User: The target is a DUF4874 domain-containing protein from leotiomyceta fungi: MKVAGLLAFGAALQQAAAVGFTTYKQIYEGTDNSGEISYSEPDRSTTLFLYIQILPYGGDHSDIISDFKTLAQNYGSQGIAVIPRVRYGFANGTITTEPSSDILLPDVALFAGVFGNITDTIDIPVLQAGFLGEWGEWHDGPYCQARGTADTAEDLEIKGEVVKTLQTSGLKVALRYPQDHSALVNGTRAVTLHDDCIFDGGFGGTDGGTWPTDDYDYWVAYTKEVASNNTFGGEGCNNAGDATYDWSDTSALCGSEGLAAYINSFEMAYLNDETPDPFETIFFGADDDATYAECIDAIQTALEQWS
The starting design is a 66-residue minibinder: MTKEEAYEKLKEAFEEEFGPMDEELQELFDMYHEEAVQLKGVTDEEYEAIMEAVLHQFEWILKKRE

A model of the two together, with the target as the first chain:
Amino acid sequence: MKVAGLLAFGAALQQAAAVGFTTYKQIYEGTDNSGEISYSEPDRSTTLFLYIQILPYGGDHSDIISDFKTLAQNYGSQGIAVIPRVRYGFANGTITTEPSSDILLPDVALFAGVFGNITDTIDIPVLQAGFLGEWGEWHDGPYCQARGTADTAEDLEIKGEVVKTLQTSGLKVALRYPQDHSALVNGTRAVTLHDDCIFDGGFGGTDGGTWPTDDYDYWVAYTKEVASNNTFGGEGCNNAGDATYDWSDTSALCGSEGLAAYINSFEMAYLNDETPDPFETIFFGADDDATYAECIDAIQTALEQWS
Amino acid sequence: MTKEEAYEKLKEAFEEEFGPMDEELQELFDMYHEEAVQLKGVTDEEYEAIMEAVLHQFEWILKKRE
């Protein structure tokens, strides 16, 4: 097929921008990010999922912000969108969680402004909240508890300030957990969700899951209601821990109840194609392996339907 | 103040308030120190702020252990 762009060639394409498969990249404050700033897109990804890892030192973050702006110009000029998540951390992968609120909240406000002012340069279809907890996923940090543990009043206050501040960007903000969404924004679809542990089910799965085990069906339904036509997406976990579904079975992932069906059930607009390991087999296997071509096409078609 | 001087002062202040670091926290504190000193363009004052944030995380870890 000749350039889908002939999609209509008629300008229509513009609706085709945005999301789909994501490619994972990271930039780190206090390091040389020139390699990440230069981009060579994989042939199926149209969106970059970007960690922006910052240091908790209470500064203006001008160097990492300058790196992000240069990256945005390079990627945006190629028609690549970005889904950013800011988190605290170091380049070696050592996890650091959020500093006290007198450092955290100014950092959130600074980046909300950066993201809100960059949209003429690069499209940001969704802004993941980030900042708090391990990986910026809103668990196990000073202002966010372990999964299954109730937040304190202070936790809820700080989480609320983070969401409200990020919303000043004018972008669609996404939260990691439906319980936080319920507590902070009471089901509004003005805030969406992201699920970085699809198929792993509820709290207490191998990698902790996404939904509370108590009232599991309620929280799954809550998530679907928020996610519907609302730029919902995410990735699988590295640990396939739910014994009722085996992530390592690529024939099941490509089957009628596999990944494309899951995408359609949650109306997912984007998916990281690099995690977990079975995705690498499906998406990045041998060059001429036609075995997964129909599977990849089905998954891509499902994502494009909801983008 | 040099980064080494800040390391010692911050450790002393934390241990005065919360007790000696156990082996696990001391190893983590040293790992964070080694990473922070390798950062490009980080001033001695910024190093101190980073390590204070690390100690804030340690306070949270100690609270969780109770």
Where does it sit?

Reply: On a surface made mostly of loops, including the target's L55, P56, Y57, F90 and the stretch from D140 to A146. All structures and binding effects here are computed estimates that experiments would have to confirm. Each candidate is compared with the reference, the best design so far.

User: In binder helix 3, K64 hydrogen-bonds to target Q145. What is the predicted effect of K64Q on binding?

Reply: Positive. Q64 keeps that bond, while binder H56 gains contact with target Y143 and binder L39 leaves target G30. A neutral amide may be cheaper to shield from water than a charge. This becomes the reference.

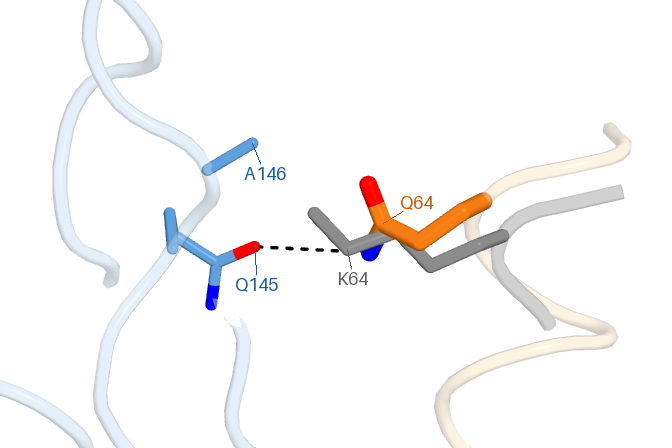
K64Q beside target Q145 and A146, with the old side chain gray, the new one orange and target residues blue. Dashes in these pictures mark polar contacts in a single prediction; the description keeps to bonds found in a majority of the models.

User: Binder loop residue L39 rests against target L55 and F90, and E46, in helix 3, against target Y57. Does L39Q/E46Q strengthen binding?

Reply: Yes, predicted binding strengthens, and both substitutions carry forward. The glutamines keep those partners; binder I50 gains target P56, while binder Y32 loses target T94. Uncharged polar groups may suit these sites, though neither substitution can be credited alone.

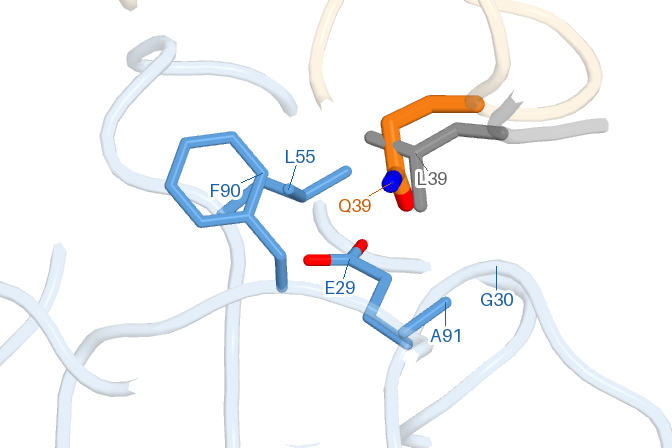
L39Q among target E29, G30, L55, F90 and A91.

User: V42, in the binder loop, only grazes target L55 and Y57. Does V42A lose or gain affinity relative to the reference?

Reply: It loses a lot of predicted affinity, so V42 stays. A42 has no lasting target contact, and binder W60 loses its hydrogen bond to target Q145, despite new contacts elsewhere. Valine may support the loop's shape.

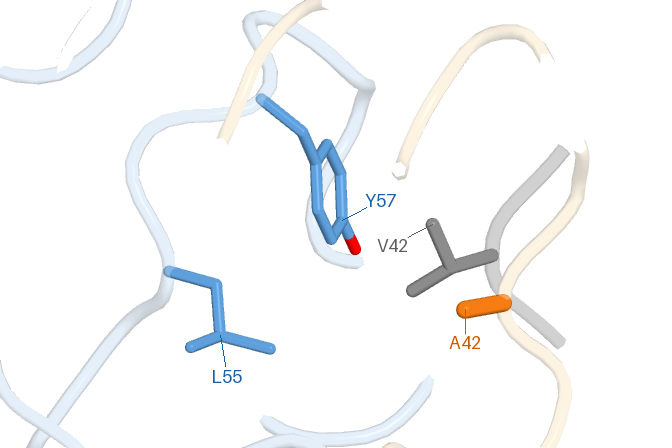
V42A near target L55 and Y57.

User: In binder helix 3, Q46 touches target Y57, and I50 touches target L55, P56, Y57 and F90. What is the effect of Q46W/I50W?

Reply: Strongly negative in the prediction, so the reference stands. No reliable bound arrangement emerges. Two bulky indole rings probably overcrowd this patch.

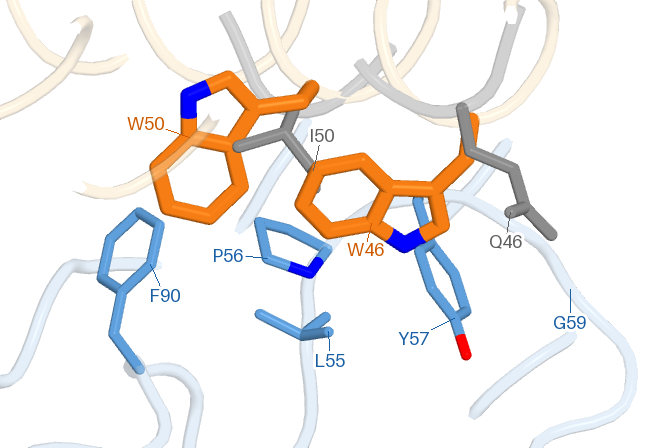
Q46W/I50W overlaid on the earlier design's pose, near target L55, P56, Y57 and F90.

User: Binder Q39 lies against target L55 and F90, and binder V42 brushes target L55 and Y57. Does Q39M/V42F strengthen binding?

Reply: No, modelled binding weakens, and the pair is dropped. M39 keeps the same partners, and F42 presses against target E29, L55 and Y57. The added contact leaves the decline unexplained.

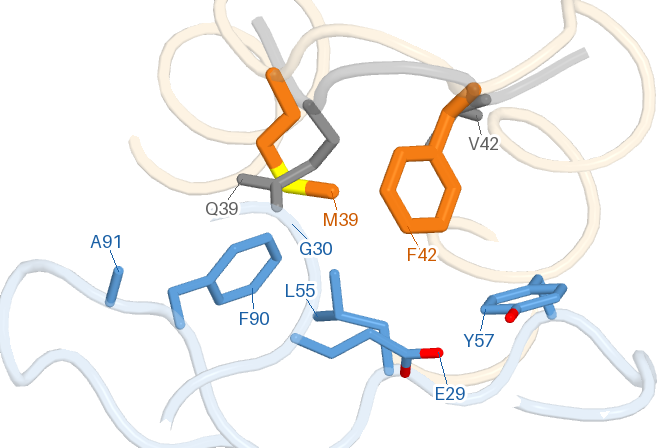
Q39M/V42F beside target E29, L55, Y57 and F90.

User: Binder Q46 touches target Y57. H56, also in helix 3, hydrogen-bonds to the target backbone at E98 and S100 and contacts S100, P142 and Y143. Does Q46V/H56M lose or gain affinity?

Reply: It is predicted to lose heavily and is not kept. Its placement on the target is uncertain. Methionine cannot reproduce histidine's hydrogen bonds, but either substitution could be responsible.

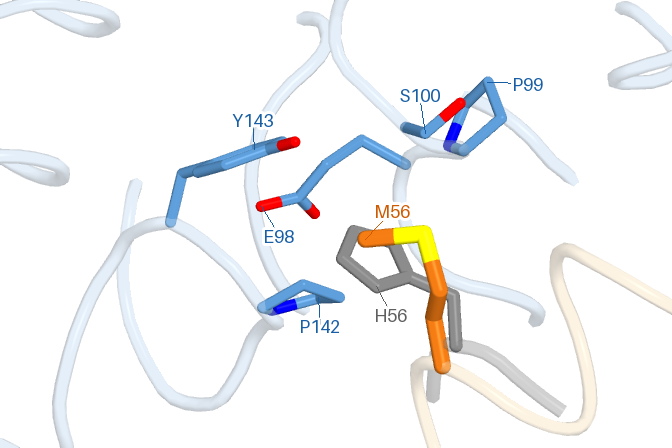
H56M among target E98, P99, S100, P142 and Y143.

User: Y32, in binder helix 2, contacts target F90 and T96 and hydrogen-bonds to the target's I95 backbone. Binder I50 sits among target L55, P56, Y57 and F90. How does Y32S/I50W affect binding?

Reply: Very negatively, as computed, so neither substitution stays. The model finds no dependable docking. Serine may leave a gap, and I50W, shared with another poor candidate, may cause crowding.

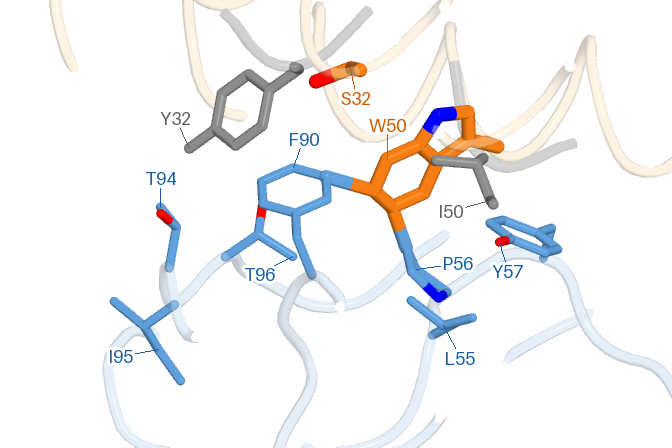
Y32S/I50W near target L55, Y57, F90, I95 and T96.

User: A49, in binder helix 3, touches target Y57. Does A49L strengthen binding?

Reply: Yes, binding is predicted to strengthen, making this the reference. L49 still meets target Y57, and binder M31 picks up target T94. Leucine plausibly covers more of the tyrosine ring than alanine's methyl group can.

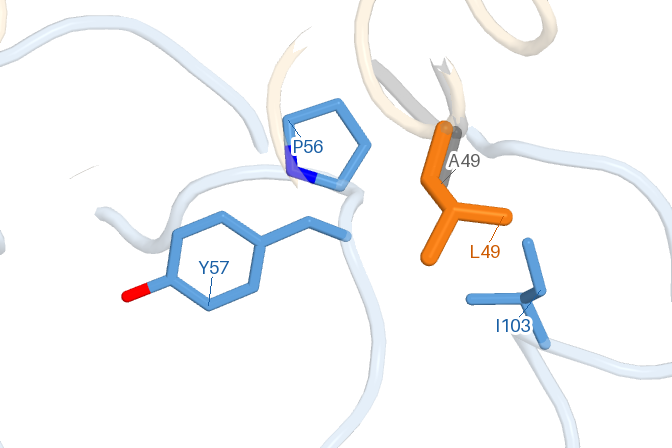
A49L beside target P56, Y57 and I103.

User: Binder loop residue K40 makes only glancing contact with target G30. Does K40Y lose or gain affinity?

Reply: It loses predicted affinity, so K40 remains. Y40 forms a backbone-to-backbone hydrogen bond with target G30, but binder Y32 and H56 lose their bonds to the target backbone at I95 and E98, and binder M31 leaves target T94. The local gain may come at the expense of fit elsewhere.

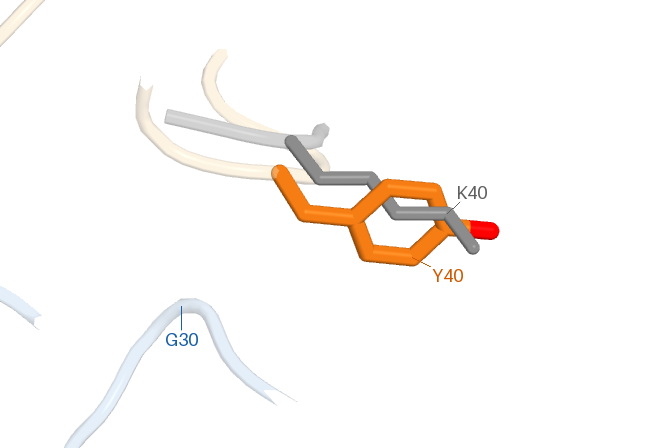
K40Y next to target G30.

User: Binder Q39 contacts target L55 and F90 and hydrogen-bonds to the target's A91 backbone, while binder L49 leans on target Y57. What is the effect of Q39E/L49F?

Reply: Sharply negative in the model, leaving the reference unchanged. The candidate cannot be placed with confidence. Glutamate lacks glutamine's hydrogen-bond donor, and phenylalanine may be too bulky; either could matter.

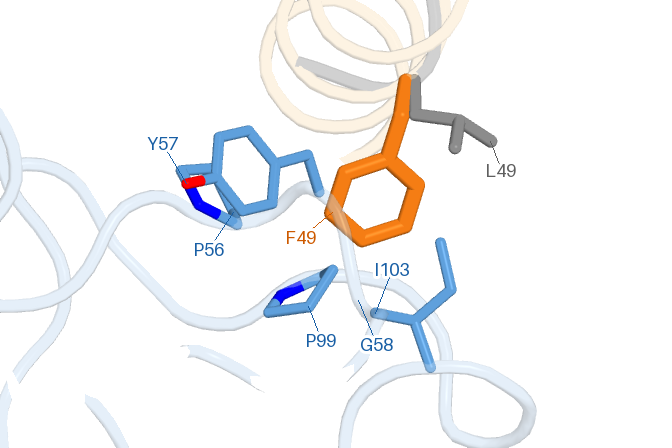
L49F overlaid on the earlier design's pose, near target P56, Y57, P99 and I103.

User: In binder helix 3, Q57 hydrogen-bonds to target T96, and E59 has no persistent target partner. Does Q57K/E59K strengthen binding?

Reply: Yes, computed binding strengthens, and this becomes the reference. K57 forms a salt bridge with target E134, while K59 stays unengaged. Binder E35 adds a hydrogen bond to target T94, and binder Q39 one to the target's E29 backbone. The charge pair is a likely contributor, though the substitutions are not tested separately.

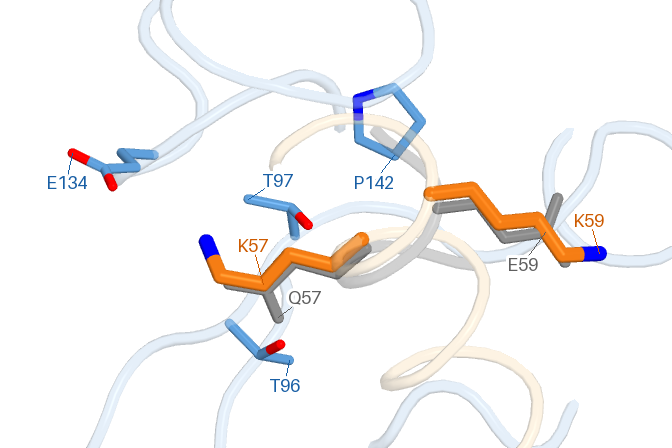
Q57K/E59K with target T96, T97, E134 and P142.

User: Binder Q39 now bonds to the target backbone at E29 and A91 and touches L55; binder K57 pairs with target E134. Does Q39M/K57A lose or gain affinity?

Reply: Expected affinity falls steeply, so the reference holds. No trustworthy complex emerges, perhaps because the new side chains can supply neither the amide's hydrogen bonds nor the salt bridge.

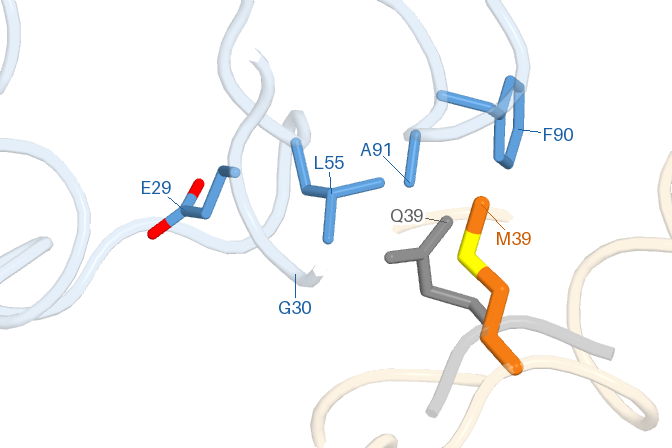
Q39M overlaid on the earlier design's pose, near target E29, L55, F90 and A91.

User: With binder Q46 against target Y57 and binder K57 paired with target E134, what effect does Q46Y/K57N have?

Reply: A large negative one on predicted binding, so it is set aside. The bound geometry is unresolved. Asparagine is shorter than lysine and uncharged, probably forfeiting the pairing, and tyrosine may fit poorly at 46.

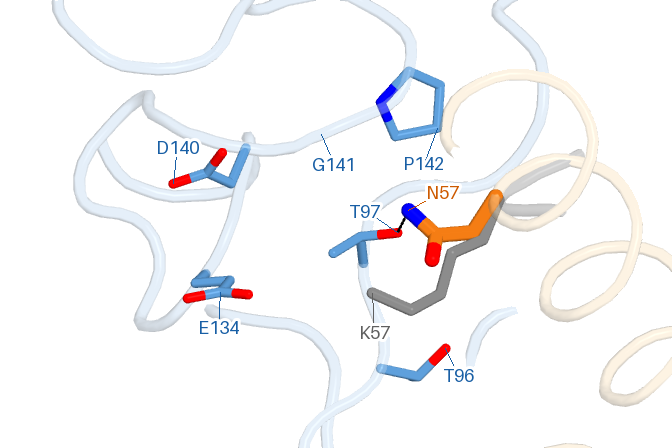
K57N near target T96, T97, E134 and D140.

User: Does Q46V alone, changing the binder glutamine that lies against target Y57, strengthen binding?

Reply: No, predicted binding gets much weaker, and Q46 stays. V46 still touches target Y57, but binder I50 no longer does. The short, branched valine may disturb packing around that ring, which could also account for the Q46V/H56M result.

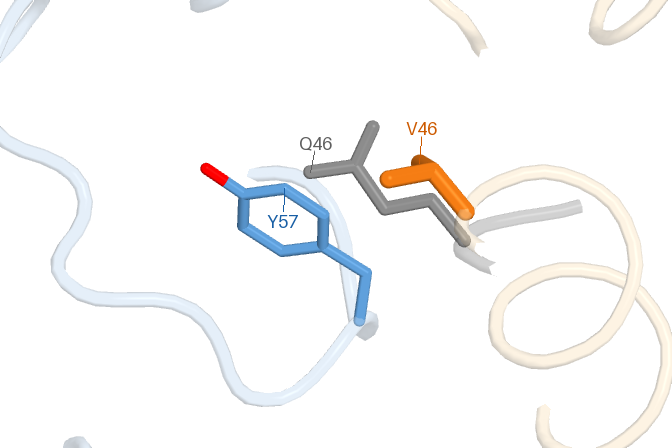
Q46V beside target Y57.

User: Which design is best overall?

Reply: The one carrying L39Q/E46Q/A49L/Q57K/E59K/K64Q, predicted to bind far better than the start, with a confidently modelled interface: MTKEEAYEKLKEAFEEEFGPMDEELQELFDMYHEEAVQQKGVTDEQYELIMEAVLHKFKWILKQRE

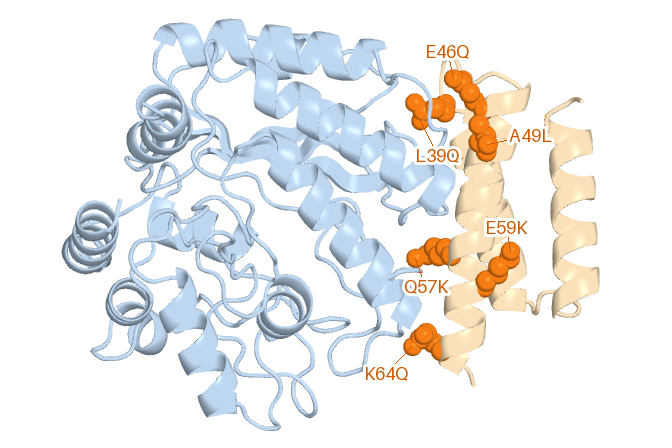
The final complex, with the target pale blue, the binder pale orange and side chains that differ from the start as orange spheres.

User: What does this target want from a binder?

Reply: The predictions favor medium-sized side chains around target Y57: glutamine at binder position 46, leucine at 49 and isoleucine at 50, with valine nearby at 42. The binder's rings supply further packing, Y32 against target F90, and H56 and W60 around target P142.

They also favor matched polar groups: binder E35 bonding to target N92 and T94, an amide at 39 for the target's E29 and A91 backbone, another at 64 for target Q145, and lysine at 57 facing target E134.

They disfavor V42A, Q46V and K40Y individually. On evidence from paired substitutions only, they also argue against large aromatics at binder positions 46, 49 and 50, and against giving up Q39 or K57.